How does a binder grip a surface that mixes exposed aromatic rings with acidic side chains? The rings favor nonpolar cover, while the carboxylates are costly to take out of water unless they find polar partners. This problem arises on the strands and loops of our target, the 16S rRNA processing protein RimM from Anaerococcus.

Target sequence: MENKLVELLDKESSFAYGFLLYEDYEKILINNLDDQGRFDGYTLISKDLVQINEKSDFLKKLKIYNEYWKSISIGKSDSEVFKNEPDFYNIIKYAKDNRKIINIGKNLDYYELICGYVKEIGDNFAIIDAVDQNSGEIYDEFEIDIKKIKYIEVESIDNILLDFVNKQ

The binder is a nanobody, which starts as: QVQLQESGGGLVQAGGSLRLSCAASGTLEDFFAIGWYRQAPGKERELVAGITNDDETKYADSVKSRFTISRDNAKNTVYLQMNSLKPEDTAVYYCAAFKGRVRFTQYWGQGTQVTVSS

In silico complex, binder last:
Amino acid sequence: MENKLVELLDKESSFAYGFLLYEDYEKILINNLDDQGRFDGYTLISKDLVQINEKSDFLKKLKIYNEYWKSISIGKSDSEVFKNEPDFYNIIKYAKDNRKIINIGKNLDYYELICGYVKEIGDNFAIIDAVDQNSGEIYDEFEIDIKKIKYIEVESIDNILLDFVNKQ
Amino acid sequence: QVQLQESGGGLVQAGGSLRLSCAASGTLEDFFAIGWYRQAPGKERELVAGITNDDETKYADSVKSRFTISRDNAKNTVYLQMNSLKPEDTAVYYCAAFKGRVRFTQYWGQGTQVTVSS
């Protein structure tokens, strides 16, 4: 079965787009596409932060682009990693256990979003080693309240590459 | 790819003023927003002021009415005018730029030291 392609809007602006993997009354999980239609990680986001748009000429173009990349075997998606009962805690724990860089926040205010490694996770908190996306260097450490988190992104191409450089 | 260069920091007496500059290597209009942050020893880096590409501004409560953020697109520069400085404003000040509203990317400068003596 093919998952439907959706666009997530923050107010009137496109925030993210990708294949819808999971939805409940509070949150949605999408397998992101970049603007050229390549698979680009996963976003779990609270539904009260975004409006879901299922139809547009942009999404039609993006689907065709994605089909092209798949036809030449470029890009992979393993949507089964988060398919069952995704929640913010489980994705934070996944990121810690697999040393993945995440983007995380309690809202979509970009001044408050954090990009980094998960240093520690407890029942209600996480410690994030924040990274500079230019250099890959850790510049600060933040404690977050997991109950307040409404947005997390993991396995983006940019953050995979940043982590790859960091581990050289 | 994007380089941010802060300047204008230094030592100043309490009650004095400084103007920080953040020069970008690209076109400022390509960024959705630019922010000034600061970090004092032992503290988390915190937002001081931000300005969007449509000139919406945001300020931390601790600096309201004393600091003003502005930008000059012709010079690809964002400014932080800091007036009535207090010793509590002592910190390294960092410029950050945010590109791409969808899956935003954040870029940081190297920082400039501001020291306010009593």
């Amino acid at each position: 079965m093919e998952n439907k392609l959706v666009e997530l809007l923050d107010k009137e602006s496109s925030f993210a787009y990708g294949f819808l993997l999971y939805e409940d009354y509070e949150k949605i999980l999408i397998n992101n596409l970049d603007d050229q239609g390549r698979f680009d990680g996963y976003t779990l986001i609270s539904k009260d932060l975004v409006q879901i748009n299922e139809k547009s000429d942009f999404l039609k173009k993006l689907k065709i682009y994605n089909e092209y990349w798949k036809s030449i075997s470029i890009g992979k998606s393993d949507s089964e990693v988060f398919k069952n009962e995704p929640d913010f805690y489980n994705i934070i724990k996944y990121a810690k256990d697999n040393r993945k860089i995440i983007n995380i926040g309690k809202n979509l205010d970009y001044y408050e979003l954090i990009c980094g490694y998960v240093k520690e996770i407890g029942d209600n908190f996480a410690i994030i080693d924040a990274v500079d996306q230019n250099s890959g260097e850790i510049y600060d450490e933040f404690e977050i309240d997991i109950k307040k988190i409404k947005y997390i992104e993991v396995e983006s191409i940019d953050n995979i590459l940043l982590d790859f450089v960091n581990k050289q | 790819q994007v380089q941010l260069q802060e300047s204008g920091g230094g030592l100043v007496q309490a009650g004095g003023s400084l103007r920080l500059s953040c020069a970008a290597s690209g076109t400022l209009e390509d960024f959705f927003a630019i922010g000034w942050y600061r970090q004092a020893p032992g503290k988390e880096r915190e937002l001081v002021a931000g300005i969007t590409n449509d000139d919406e501004t945001k300020y931390a409560d601790s600096v309201k009415s004393r600091f003003t953020i502005s930008r000059d697109n012709a010079k690809n520069t964002v400014y932080l005018q800091m007036n009535s400085l207090k010793p509590e404003d002592t910190a390294v000040y960092y410029c950050a730029a945010f590109k791409g509203r969808v899956r935003f990317t954040q870029y940081w400068g190297q920082g400039t030291q501001v020291t306010v003596s009593s």

Every structure here is modeled, so each effect on binding is a prediction rather than a measurement. Numbering runs sequentially along each chain and follows no antibody scheme. Each mutant is compared with its parent, the best design so far.

The first swap is T105K in the binder's CDR3, where threonine rests against target Q133. The mutation is predicted to leave affinity about the same, and the parent stays. Lysine trades that contact for a salt bridge to target D158, perhaps an even exchange.

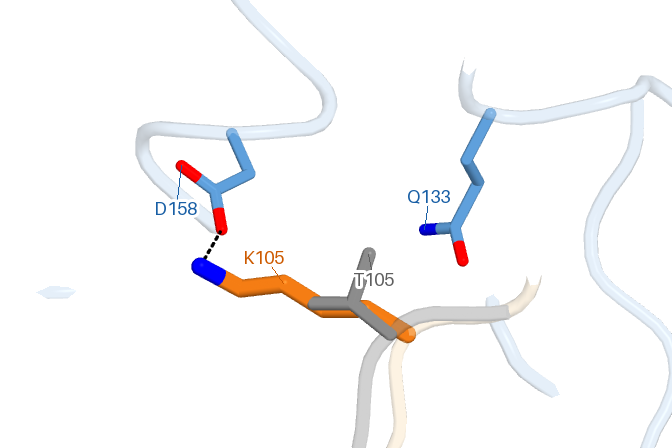
T105K beside target Q133 and D158, with the old side chain gray, the new one orange and target residues blue. Throughout, dashed lines are the polar contacts of just the one model drawn; only those that persist from model to model count as bonds in the text.

I51W alters a CDR2 residue whose backbone hydrogen-bonds to target Y111. With this swap, computed binding comes out far weaker than the parent's. The mutant cannot be placed reliably on the target, so we can only suppose that the bulky indole disturbs the loop.

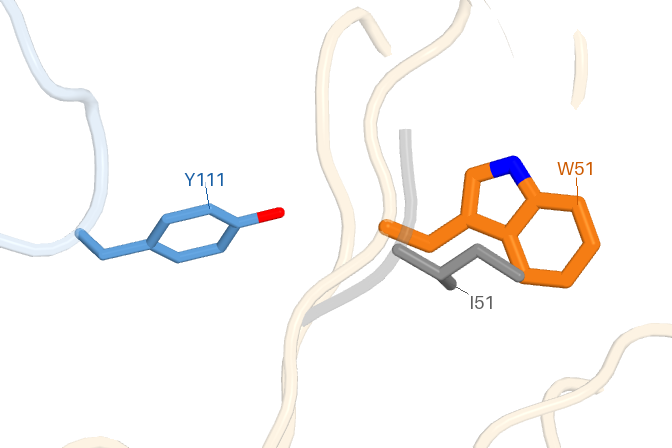
I51W with target Y111.

The next mutant pairs G35E, at a CDR1 glycine that grazes target Y111, with Q106L, at a CDR3 glutamine that lies against target Q133 and bonds to it through the backbone. The modeled variant looks like a far worse binder than the parent. No trustworthy complex emerges, and the two effects cannot be separated.

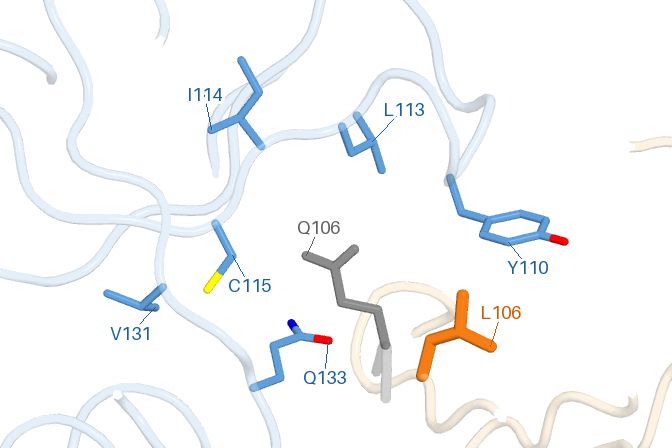
Q106L amid target Y110, L113, I114 and Q133.

F104Y adds a hydroxyl to a CDR3 ring that touches target L113. Once it is introduced, the predicted interaction persists essentially unaltered, and the swap is set aside. Tyrosine still meets L113, suggesting that the hydroxyl adds little.

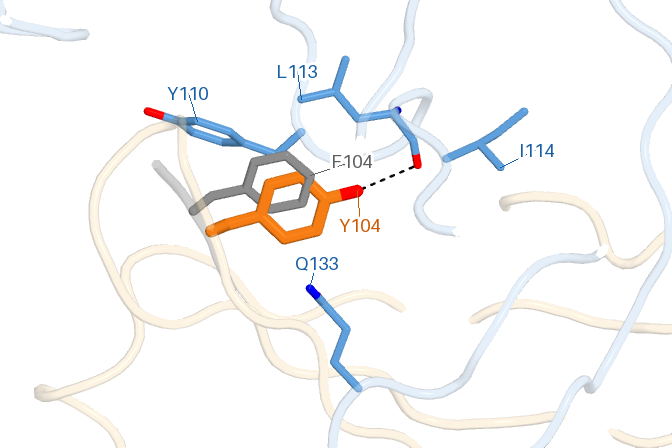
F104Y among target Y110, L113, I114 and Q133.

G35V changes only the glycine at the edge of target Y111. Carrying it, the nanobody is expected to be a far weaker binder than the parent. Its position on the target becomes uncertain, possibly because this spot has little room for a side chain.

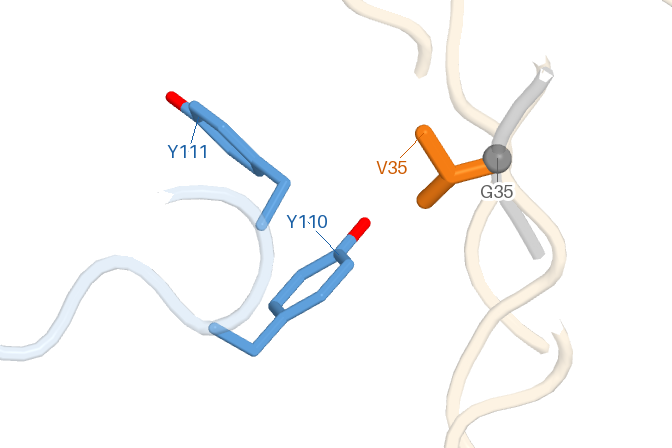
G35V near target Y110 and Y111.

Q106R replaces the CDR3 glutamine that contacts target Q133. The change greatly helps predicted binding, and this mutant becomes the parent. Arginine keeps the backbone hydrogen bond to Q133 and also bonds to the main chain of target Y111 and L113. In this setting, its long reach and hydrogen-bond donors seem to outweigh contacts lost at binder V2 and R103.

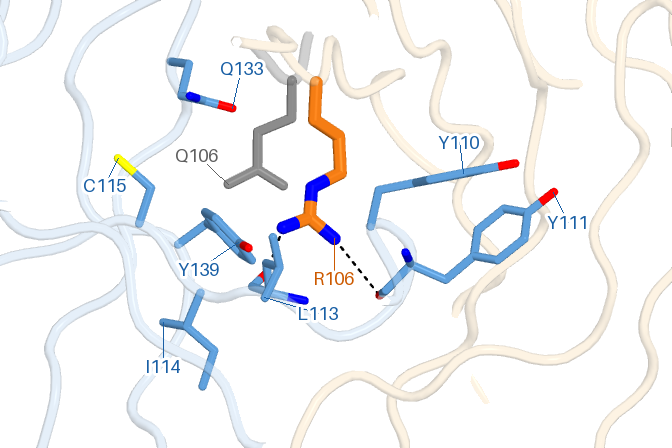
Q106R with target Y111, L113, Q133 and Y139.

F98A removes a CDR3 ring that nestles against target Y110 and Y111. The mutation severely compromises computed affinity. Alanine makes no lasting contact, probably because a methyl group cannot reach the tyrosines.

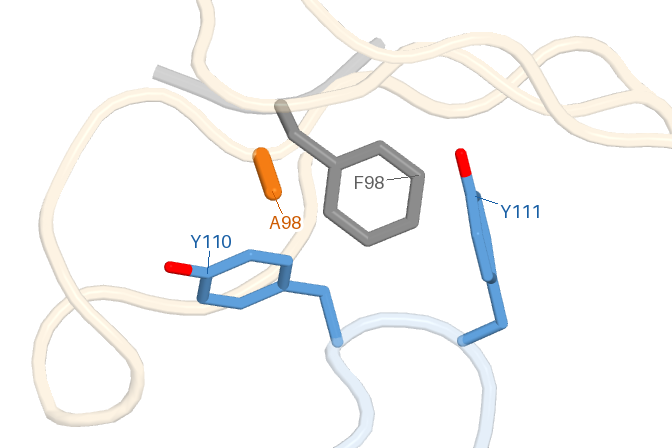
F98A facing target Y110 and Y111.

F104P replaces a residue that now touches target Y110 and L113 and makes a backbone hydrogen bond to Q133. With proline, predicted binding comes out stronger, and the swap is kept. P104 sits against target F15 and Y110, while binder R103 pairs its backbone with that of F15 and binder V102 reaches target S14. Although some other contacts lapse, proline's restricted backbone may favor a loop shape that fits this strand.

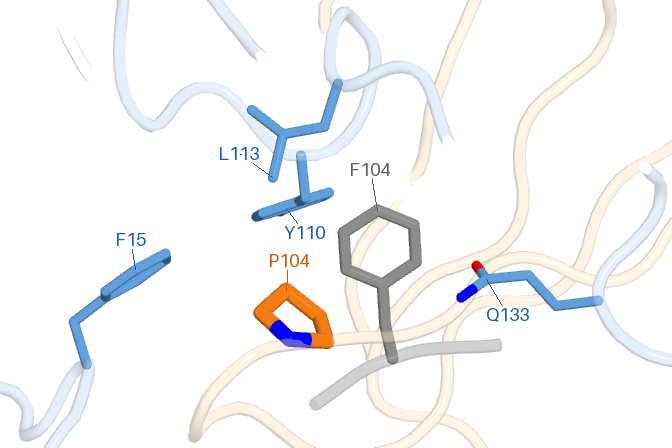
F104P with target F15, Y110, L113 and Q133.

R103N and R106N together remove positive charge from CDR3. R103 forms salt bridges with target D40 and E153, while R106 hydrogen-bonds to target Y111, L113, Q133 and Y139. In the model, this variant looks like a far worse binder than the parent. N103 only skims the acids, and N106 holds just a backbone link to Q133. The lost charge pairing is a plausible cause, though neither swap is isolated.

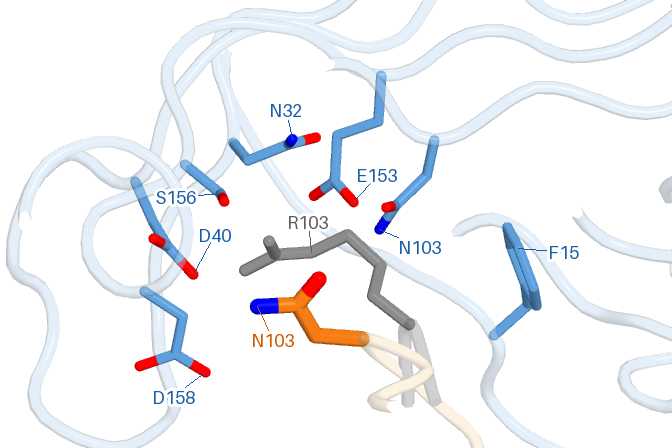
R103N among target F15, N32, D40 and E153.

K58R and F98I come as a pair. In CDR2, K58 forms a salt bridge with target D109 and leans on Y111, while F98 covers target Y110 and Y111. Once both are introduced, the computed interaction strengthens, giving a new parent. R58 adds a salt bridge to target E112, I98 keeps the tyrosine contacts, and binder R101 pairs with target D10. Better charge matching may explain the gain, which belongs to the swaps jointly.

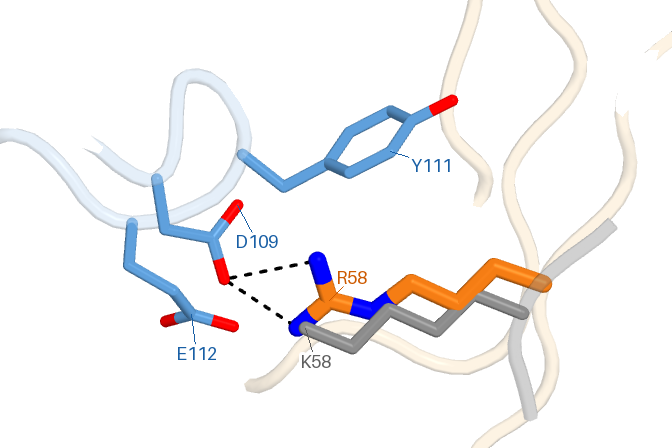
K58R with target D109, Y111 and E112.

I34Y, at a CDR1 residue that scarcely meets target Y111, is combined with R103N, at the arginine paired with target D40 and E153. Carrying both, the nanobody is predicted to bind far more weakly than the parent. Y34 remains peripheral, N103 loses the salt bridges, and binder P104 leaves target F15. Suspicion again falls on R103N, without proof.

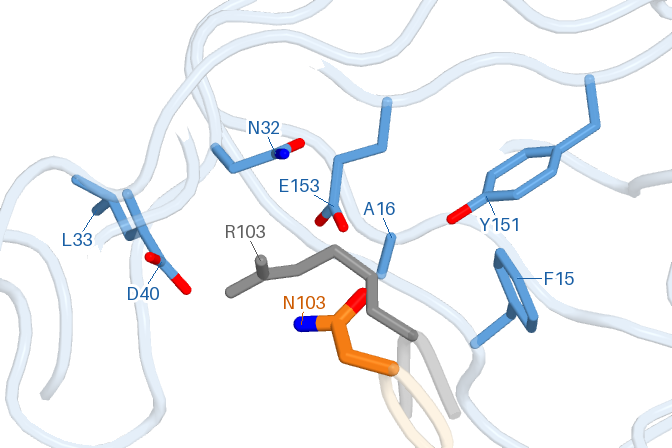
R103N beside target F15, A16, L33, D40 and E153.

I34F alone puts a ring at that same position on the fringe of target Y111. The change is neutral for modeled binding and is not kept. Phenylalanine hardly reaches Y111 either, which may be why it matters so little.

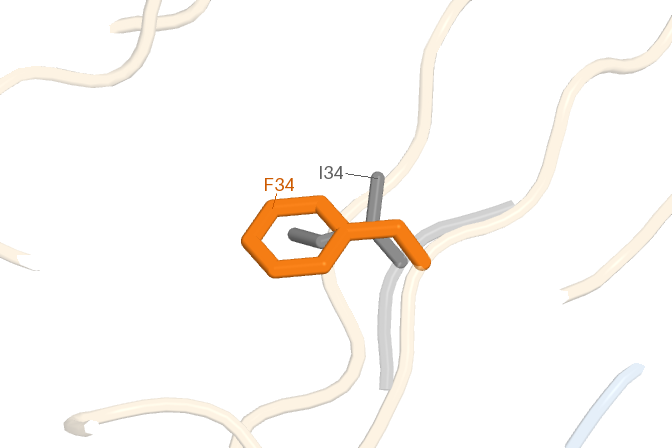
I34F, with no target residue near enough to draw.

I98V shortens the side chain lying against target Y110 and Y111. The mutation spares predicted affinity, and the parent stands. Valine touches both rings, so a branched aliphatic group apparently suffices where alanine falls short.

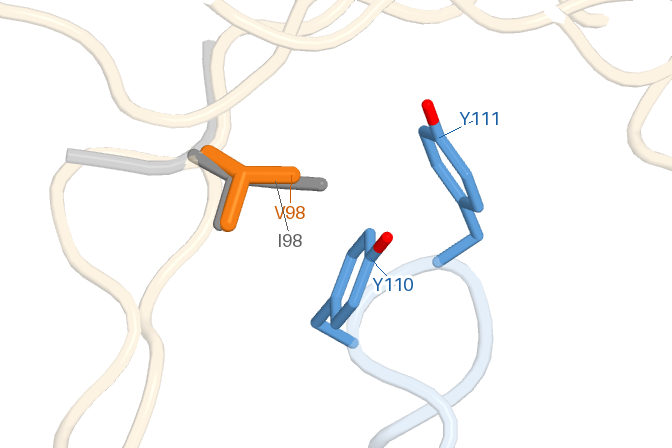
I98V next to target Y110 and Y111.

I51T puts a small polar residue where the binder's backbone bonds to target Y111. Computed binding comes out about equal to the parent's, so isoleucine stays. The hydrogen bond survives, as might be expected when a compact replacement leaves the main chain in place.

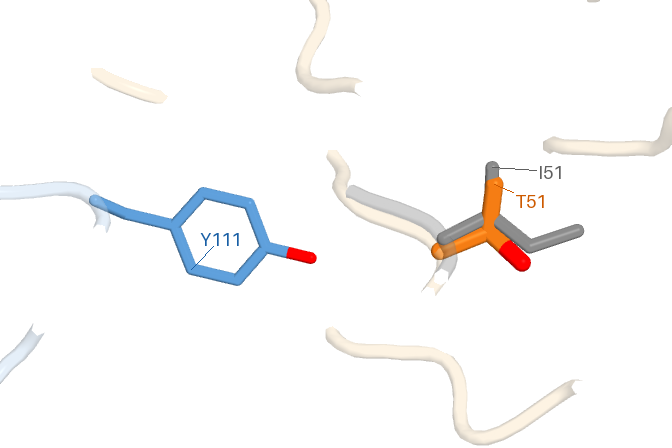
I51T beside target Y111.

F32Y and G35N both alter CDR1, where F32 lies on target Y110 and G35 brushes Y111. The modeled variant looks like a far worse binder than the parent. Y32 still meets Y110 and N35 presses on Y111, but binder A33 and I51 lose their hold on Y111. Crowding at position 35 would agree with G35V, although F32Y may contribute.

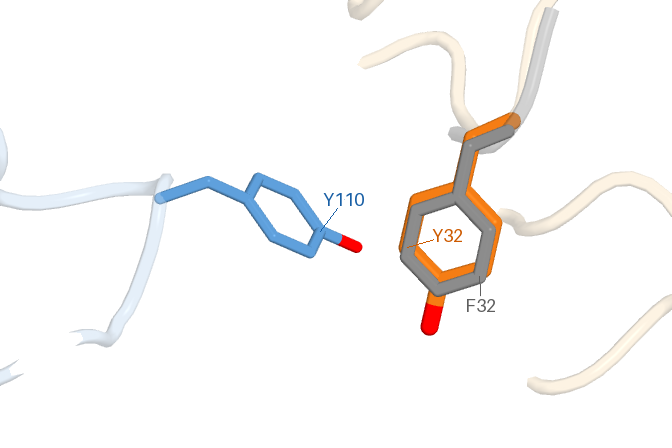
F32Y against target Y110.

T105A and R106S trim neighboring CDR3 residues: T105 touches target Q133, and R106 bonds to the main chain of target Y111 and L113. Once they are introduced, the predicted interaction is about unchanged, and the parent is retained. A105 still touches Q133, and S106 pairs backbone to backbone with it. This may compensate for the arginine's contacts, which appear dispensable in this background.

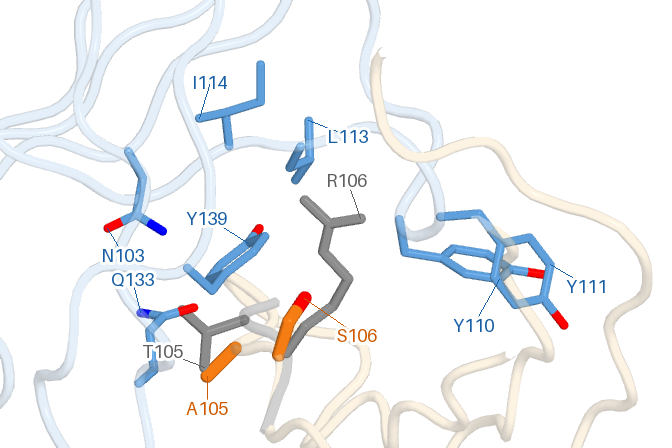
R106S and T105A with target Y111, L113, Q133 and Y139.

The best design overall carries K58R, F98I, F104P and Q106R. Its interface is modeled with confidence, and it is predicted to bind far better than the starting nanobody.

Final sequence: QVQLQESGGGLVQAGGSLRLSCAASGTLEDFFAIGWYRQAPGKERELVAGITNDDETRYADSVKSRFTISRDNAKNTVYLQMNSLKPEDTAVYYCAAIKGRVRPTRYWGQGTQVTVSS

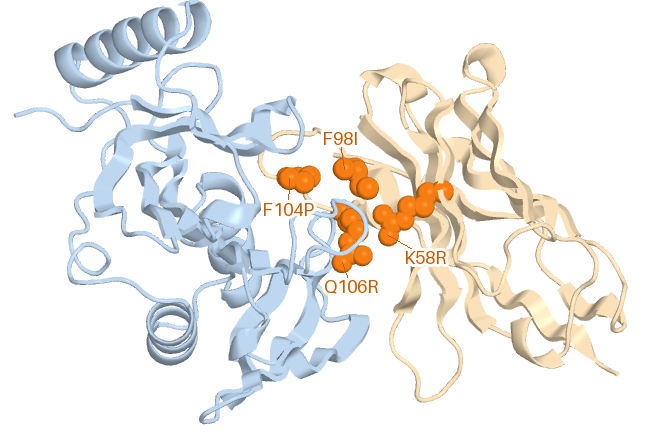
The whole final complex, with the target pale blue, the binder pale orange and side chains that differ from the start as orange spheres.

The predictions favor a binder that surrounds target Y110 and Y111 with nonpolar groups and answers the nearby acids with positive charge. Binder F32, L47 and a hydrophobic residue at least as large as valine at 98 cover the rings. Binder R58 pairs with target D109 and E112, R101 with D10, and R103 with D40 and E153. Framework residues Q39, R45 and W108, never varied here, extend the interface over target Y139 and D140.

In CDR3, the models prefer proline at 104 and a residue at 106 that bonds to the target's main chain, either arginine or, alongside A105, serine. Positions 34 and 105 tolerate some change. The predictions argue against replacing G35, putting a bulky ring at 51, shrinking 98 to alanine and, on the evidence of paired swaps only, giving up R103.